# Design review: a minibinder for a Bacteroides stercoris tetratricopeptide repeat protein

The target is a tetratricopeptide repeat protein from Bacteroides stercoris.

Target sequence: MKWFILSFIGVLLWSCQGKTSSGTDGDEQVSVPDTVLAYKYKESGKKKSANGNQHGAIDDYTKAICFNPNYDTAYHNRGVVKAAIGDYNGAISDYNKAIEIIRKYVFRRTWI

Starting binder sequence: QSPSPAGLSREDLEEVERNLAILLELKREFPGDETIQEFVRGNRKFRDRPREIVEAAEAEAAAAQ

Here is the predicted structure of the unmutated complex.
Amino acid sequence: MKWFILSFIGVLLWSCQGKTSSGTDGDEQVSVPDTVLAYKYKESGKKKSANGNQHGAIDDYTKAICFNPNYDTAYHNRGVVKAAIGDYNGAISDYNKAIEIIRKYVFRRTWI
Amino acid sequence: QSPSPAGLSREDLEEVERNLAILLELKREFPGDETIQEFVRGNRKFRDRPREIVEAAEAEAAAAQ
């Protein structure tokens, strides 16, 4: 029932919170490192966008962000696809987040 | 009936311009960083479309006065 919520709000409420051990799915618990899985989904989204599957690309970038919430490139790429389909407010939100993250990263590099 | 922007306001456009200014500053400090270069390209391309939409709506409103 909860996974039948097709709205992006429902996906954000529980899909990003579903870490490996939260569910009761004894069968499909993946122990692959979150950063590796995040990269895999980011690359999958890039392929889907290149093939014209913009909504599939957004879904994959969203999964990448779920596994790595600080994935500045995944936010940026999701914003690019949102802009391409005319979701400009969604694109601005994703660009804001990507920029917030890269500013923190660069600040740490320059602090020394 | 005024043309409807794609849900964009002048405030949204100002935020886009601020974001681009931040990225251009980062590019100046780290000119070899490919992620920063990619972000500049994407945000610059994005800025042009919302700017065109908002400016066209404002020009039509001004012409109606």
């Amino acid at each position: 029932m909860k996974w039948f919520i097709l709205s992006f709000i429902g996906v954000l409420l529980w899909s990003c919170q579903g870490k490996t051990s939260s569910g009761t799915d004894g069968d499909e618990q993946v122990s692959v490192p979150d950063t590796v899985l995040a990269y895999k989904y980011k690359e999958s989204g890039k392929k889907k966008s290149a093939n014209g599957n913009q909504h599939g690309a957004i879904d994959d970038y969203t999964k990448a962000i779920c596994f790595n919430p600080n994935y500045d490139t995944a936010y940026h790429n999701r914003g690019v696809v949102k802009a391409a389909i005319g979701d400009y407010n969604g694109a601005i939100s994703d660009y804001n987040k990507a920029i917030e993250i890269i500013r923190k990263y660069v600040f740490r590099r320059t602090w020394i | 009936q005024s043309p409807s922007p794609a849900g964009l306001s002048r405030e949204d456009l100002e935020e886009v311009e601020r974001n681009l200014a931040i990225l251009l500053e980062l590019k100046r400090e780290f000119p070899g960083d490919e992620t920063i270069q990619e972000f500049v390209r994407g945000n610059r391309k994005f800025r042009d479309r919302p700017r065109e939409i908002v400016e066209a709506a404002e020009a039509e409103a001004a012409a109606a006065q």

None of these binders has been made or tested, so all structures and binding effects are predictions.

## Helices 1 and 2 around the target's Y95

Design 1 combines E15→D and N43→K in the binder. E15, on helix 1, rests against the target's I92 and N96 and hydrogen-bonds to the latter, while N43, on helix 2, lies against the target's Y95. After these mutations, the predicted affinity is far lower than that of the starting design, and no reliable bound pose emerges. Aspartate may be too short to reach N96, and a long, charged lysine may fit poorly beside Y95, but the effects cannot be separated.

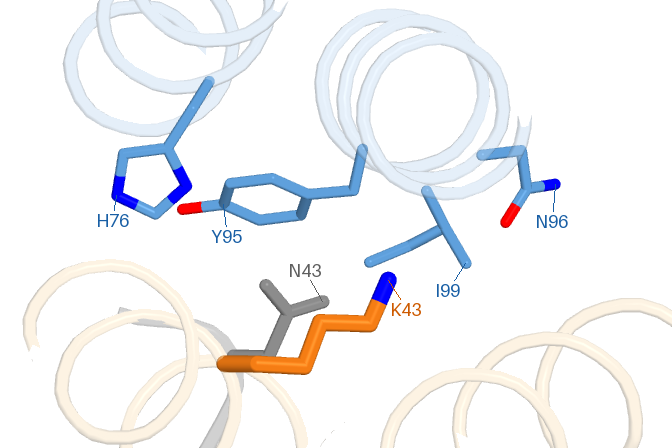
N43→K, with the old side chain in gray, the new one in orange and the target's H76, Y95, N96 and I99 in blue. Here and below, any dashes link polar atoms that lie close in one sampled model; the discussion ignores those that don't recur across predictions.

Design 2 returns to the starting sequence and makes only N43→Q, at the contact with the target's Y95. This variant's modelled grip on the target is looser than before. Q43 still meets Y95, so the contacts do not explain the loss. The extra methylene may place the amide less favorably.

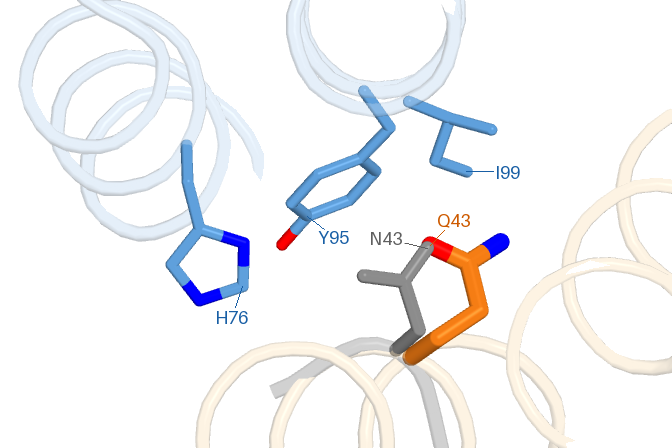
N43→Q beside the target's H76, Y95 and I99.

Design 3 pairs A6→M with F46→A. A6, in the binder's opening loop, only grazes the target's Y88, whereas F46, on helix 2, sits among the target's A83, Y88, A91, I92 and Y95. With both installed, the binder is expected to prove inferior to the starting design. M6 now leans on Y88, but A46 reaches only Y95. Removing the ring probably leaves this hydrophobic patch underfilled, though the methionine's own effect is unknown.

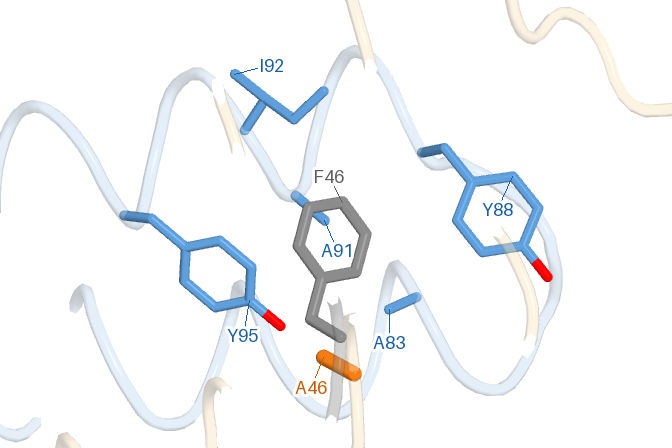
F46→A among the target's A83, Y88, A91, I92 and Y95.

Design 4 makes N19→L and L26→I on helix 1. N19 hydrogen-bonds to the target's N96 and touches its I99, and L26 brushes the target's I102, R103 and V106. After these changes, the computed affinity is far lower, and the binder cannot be placed with confidence. Leucine cannot supply the side-chain hydrogen bond, and β-branched isoleucine suits a helix less well than leucine, so either could contribute.

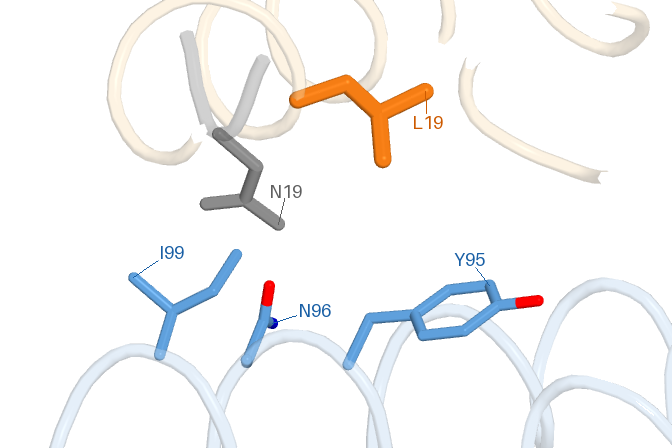
N19→L, with the variant laid onto the earlier design's pose, near the target's Y95, N96 and I99.

Design 5 combines I36→R and N43→Q on helix 2, where the old residues contact the target's I102 and Y95 respectively. The variant's predicted grip is far looser than before. Both contacts survive, R36 forms a salt bridge with the target's D72, and the binder's L26 settles against I102. However, the binder's T35 and F39 lose the target's I102 and A98 respectively. The drop exceeds that from N43→Q alone, suggesting that arginine disturbs nearby packing more than its salt bridge repays.

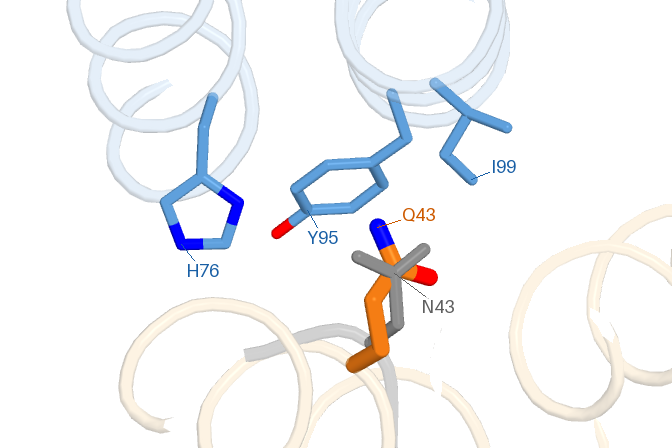
N43→Q in design 5, with the target's H76, Y95 and I99.

Design 6 makes F46→V alone, replacing the ring that spans the target's patch from A83 to Y95. With valine installed, the binder is predicted to be inferior. V46 retains only Y95, although the binder's E38 and G42 gain backbone hydrogen bonds to the target's H76 and Y95. Valine is hydrophobic but probably too small to cover the patch.

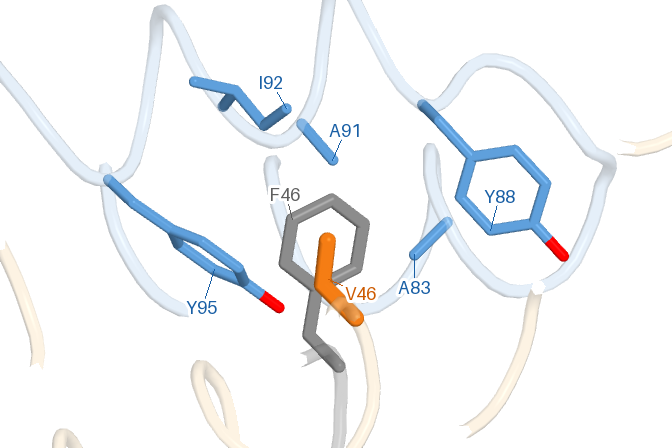
F46→V facing the target's A83, Y88, A91, I92 and Y95.

## Along the target's I92, N96 and I99

Design 7 brings together N19→I and D33→Q. N19 contacts the target's N96 and I99, and the binder's loop residue D33 forms a salt bridge with the target's R109. After these mutations, the modelled affinity is far lower. I19 touches the target's I92, Y95, N96 and I99, and the binder's L26 reaches the target's R103, but the hydrogen bond from position 19 is gone and Q33 holds no lasting contact. The added packing apparently cannot replace the polar interactions, though which loss matters more is unresolved.

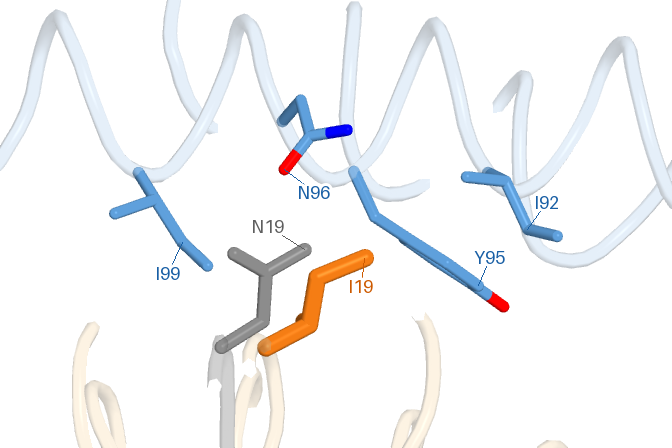
N19→I against the target's I92, Y95, N96 and I99.

Design 8 introduces L23→P within helix 1, where leucine rests on the target's I99. This variant's computed grip is far looser than before, with no dependable pose. Proline lacks the backbone NH needed for helical hydrogen bonding and probably distorts the helix.

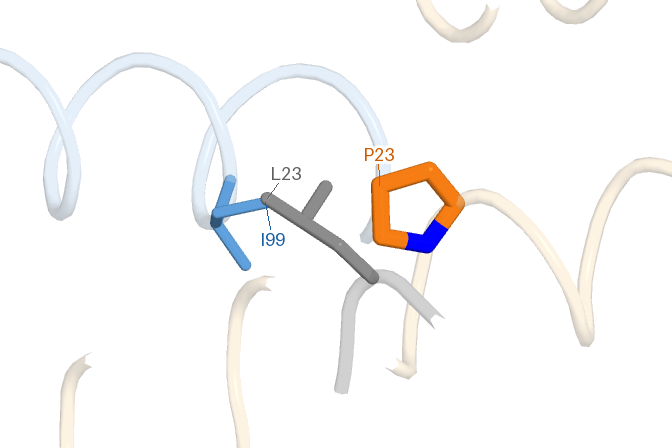
L23→P next to the target's I99.

Design 9 combines V16→S, at a helix 1 contact with the target's I92, and F46→I, over the target's hydrophobic patch. With these installed, the binder is expected to be inferior to the starting sequence, which is still the best design so far. I46 keeps the target's A83, Y88 and Y95 but misses A91 and I92. S16 has no stable partner, and the binder's D12 also leaves I92. Uncovering I92 is a plausible cost to which both mutations could contribute.

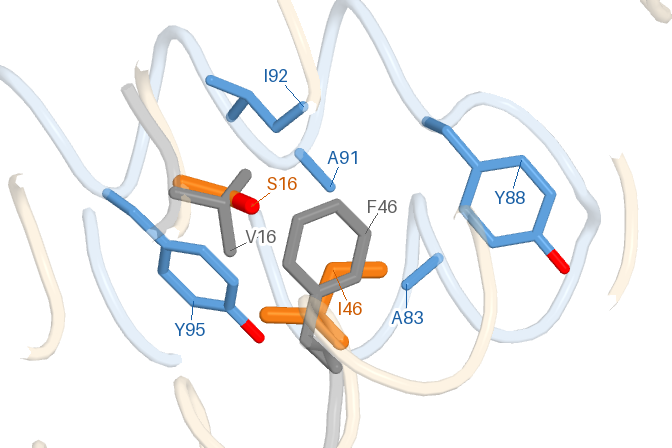
F46→I and V16→S with the target's A83, Y88, A91, I92 and Y95.

## The edge around the target's Y88

Design 10 makes R49→N in the loop before helix 3, where arginine only skims the target's Y88. After this mutation, the predicted affinity is higher. N49 has no persistent target contact, but the binder's P50 gains a backbone hydrogen bond to Y88, and its I53 now meets the target's A83 and A84. The benefit seems indirect: asparagine suits turns and may help seat helix 3. This becomes the best design so far, and R49→N is carried forward.

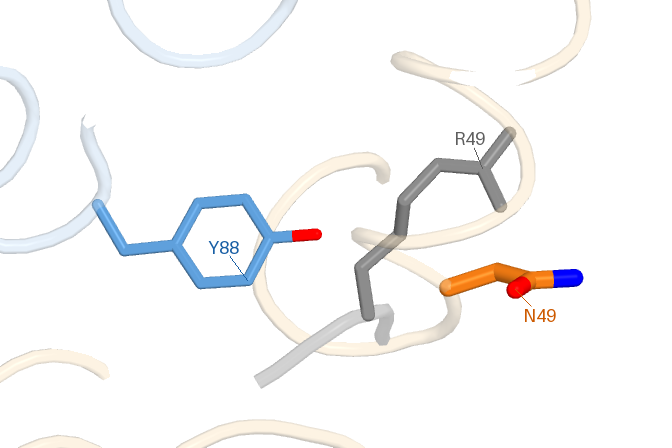
R49→N near the target's Y88.

Design 11 adds L8→E and E15→Q. L8, in the opening loop, lies on the target's Y88, while E15 touches the target's I92 and hydrogen-bonds to its N96. The variant's modelled grip is looser than that of design 10. Q15 keeps the hydrogen bond but not I92, E8 finds no steady partner, and the binder's P50 and V54 lose their hold on Y88. Replacing leucine with a charge may unsettle this edge, though neither mutation is isolated.

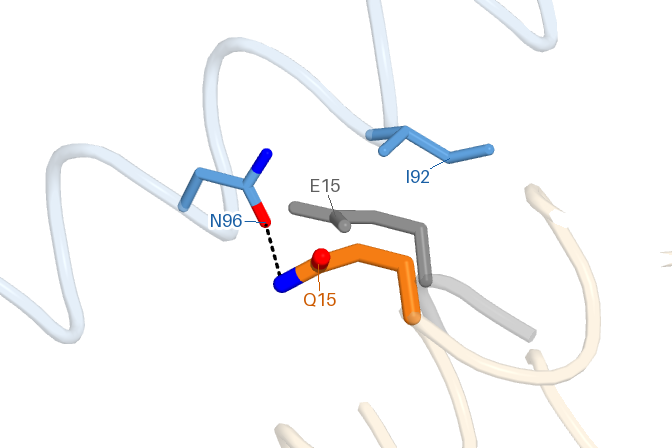
E15→Q beside the target's I92 and N96.

Design 12 tries D12→Y on helix 1 and E38→D on helix 2, where the old residues touch the target's I92 and H76 respectively. With both installed, the binder is predicted to prove far inferior. Y12 spans the target's Y88 and I92, and D38 has a backbone hydrogen bond to H76. Meanwhile the binder's N43 leaves the target's Y95, its F46 leaves I92, and its P50 loses the bond to Y88. The bulky tyrosine may displace established contacts, although the shorter acid could share responsibility.

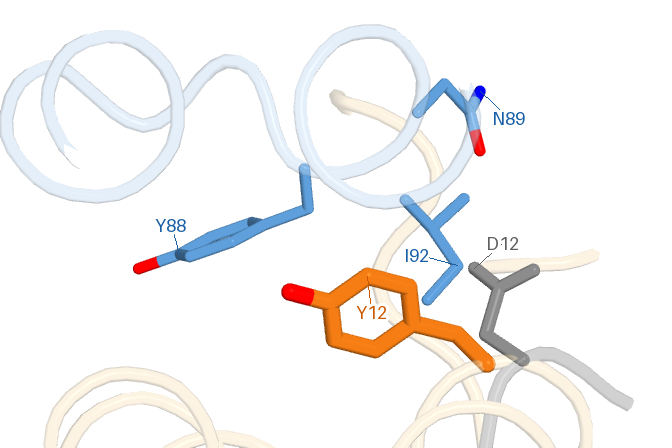
D12→Y with the target's Y88, N89 and I92.

Design 13 places S4→W in the opening loop, where serine has only glancing contact with the target's Y88. After this change, the computed affinity is about the same, and the mutation is not kept. The binder's P5 and T35 pick up the target's Y88 and T73 respectively, but W4 never settles on the target, which may be why its large ring adds nothing.

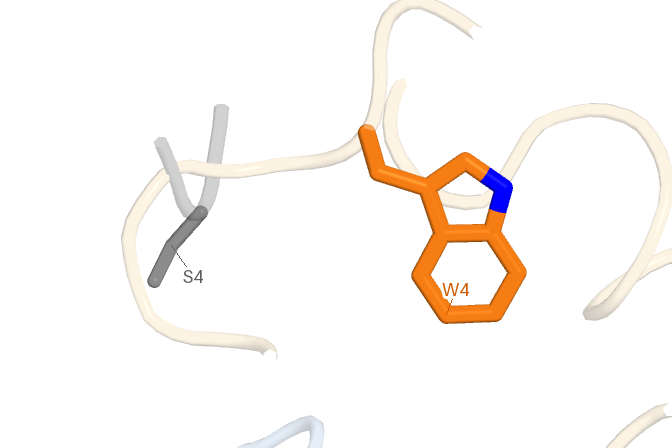
S4→W, with the old binder laid onto the new pose and no target residue close enough to draw.

Design 14 pairs T35→H on helix 2 with V54→M on helix 3. T35 contacts the target's I102, and V54 its Y88. This variant's expected grip is looser than that of design 10. H35 merely brushes the target's D72, T73 and I102, M54 shifts to the target's A84, and the binder's P50 loses its bond to Y88. Either larger side chain may fit its site less well.

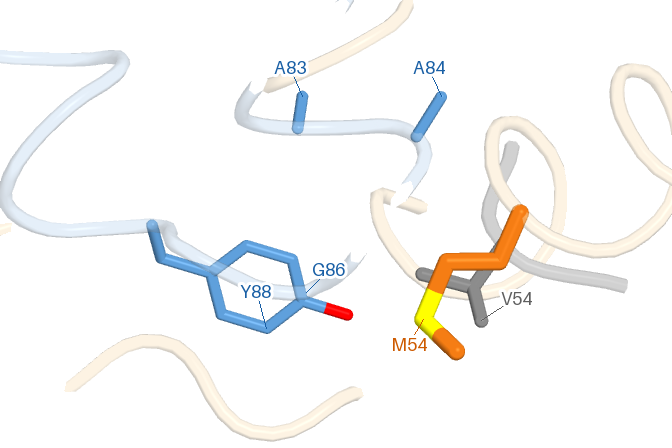
V54→M near the target's A83, A84, G86 and Y88.

## Helix 2 and the margins of the interface

Design 15 makes N43→D at the contact with the target's Y95. With aspartate installed, the binder is predicted to be far inferior, and its pose is uncertain. Aspartate is nearly the same size as asparagine, so the likely cause is its charge or the loss of the amide's hydrogen-bond donor.

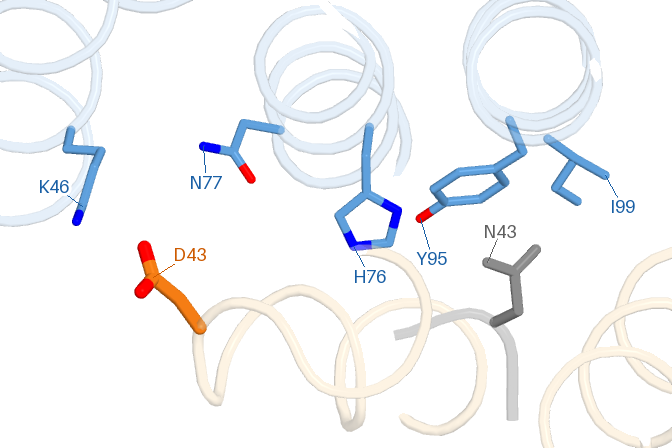
N43→D, with the variant laid onto the earlier design's pose, among the target's K46, H76, N77, Y95 and I99.

Design 16 combines F39→W and E60→K. F39, on helix 2, nestles among the target's D72, T73, H76, A98 and I102, and E60, on helix 3, scarcely reaches the target's A50. After these mutations, the modelled affinity is higher than that of design 10. W39 trades T73 for the target's I99 and adds a hydrogen bond to H76, while K60 lies against the target's A50 and G52. The binder's T35 and I36 release I102, and its N43 releases the target's Y95. The larger indole with its NH donor and the lysine's long chain could each help. Both are carried forward in the new best design so far.

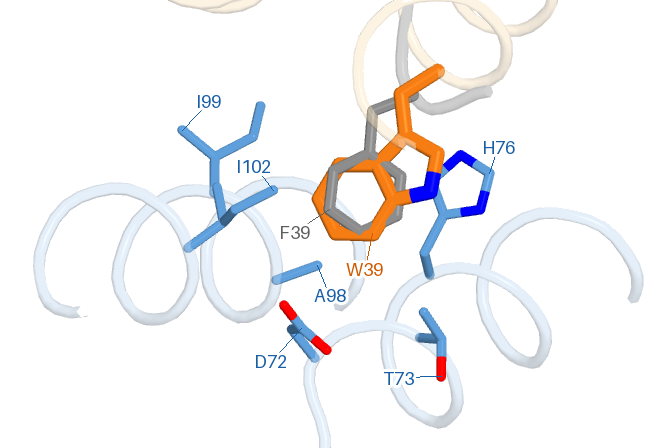
F39→W among the target's D72, T73, H76, A98, I99 and I102.

Design 17 makes Q1→S at the binder's N-terminus, which has no regular contact with the target. The variant's predicted grip is about as tight as before. S1 is likewise unengaged, as might be expected of a loose tail, and the mutation is not retained.

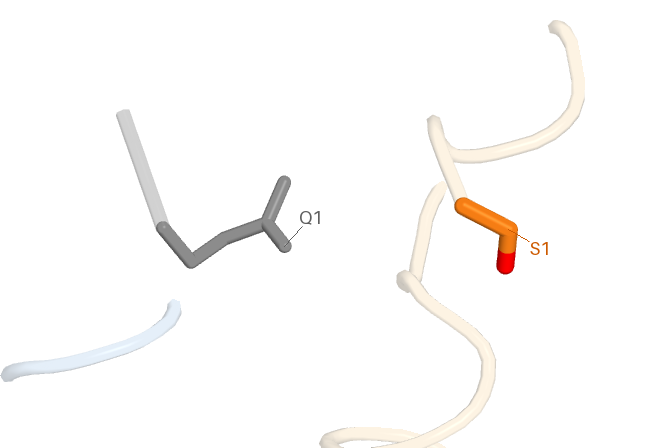
Q1→S, with the old binder laid onto the new pose and no target residue near enough to show.

Design 18 makes E15→N and L26→F on helix 1. E15 lies against the target's I92 and N96, hydrogen-bonding to N96, and L26 lightly touches the target's I102, R103 and V106. With both installed, the binder is expected to be inferior to design 16. F26 packs more fully against those same neighbors, but N15 keeps only I92. The shorter side chain's loss of N96 is a plausible cause, though the phenylalanine may carry its own cost.

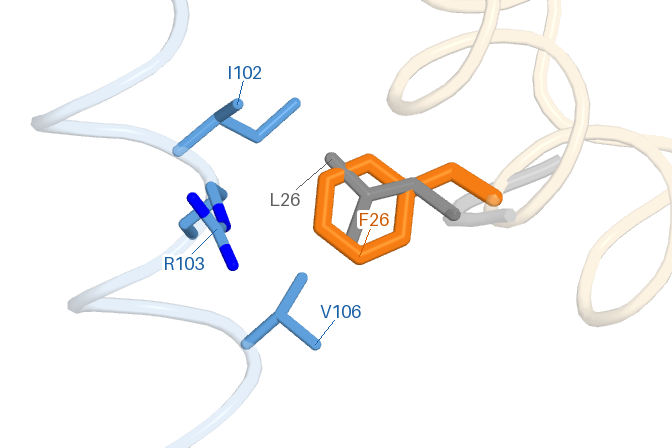
L26→F facing the target's I102, R103 and V106.

## The whole interface

The best design overall is design 16, carrying R49→N, F39→W and E60→K. It is predicted to bind far better than the starting design, and its interface is modelled with confidence.

Final binder sequence: QSPSPAGLSREDLEEVERNLAILLELKREFPGDETIQEWVRGNRKFRDNPREIVEAAEAKAAAAQ

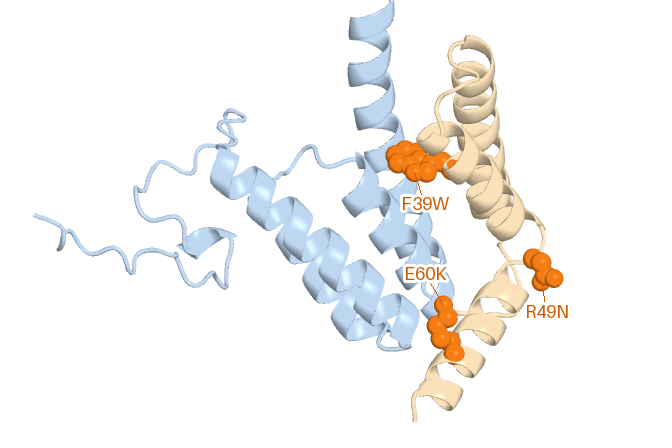
The final complex, with the target in pale blue, the binder in pale orange and the side chains of W39, N49 and K60 as orange spheres.

The predictions favor large aromatic residues at binder positions 39 and 46. W39 sits by the target's H76, A98, I99 and I102, and F46 covers its A83, Y88, I92 and Y95. Around these, the binder's nonpolar L8, V16 and L23 meet the target's Y88, I92 and I99 respectively. The target's N96 appears to want hydrogen-bond partners of suitable length, supplied by E15 and N19. Asparagine is favored at binder position 43, although its Y95 contact is absent from the final model, and at 49, where it may help helix 3 reach the target's A83 and A84. K60 extends the interface, but it and W39 are supported only as a pair.

The predictions argue against smaller side chains at binder position 46, charge or extra length at 43, proline at 23 and probably arginine at 36. Paired mutations also suggest caution with nonpolar residues at 19, shorter ones at 15, charge at 8 and bulk at 12. Changes at 1 and 4 make little difference, and a new contact is not by itself a sign of stronger predicted binding.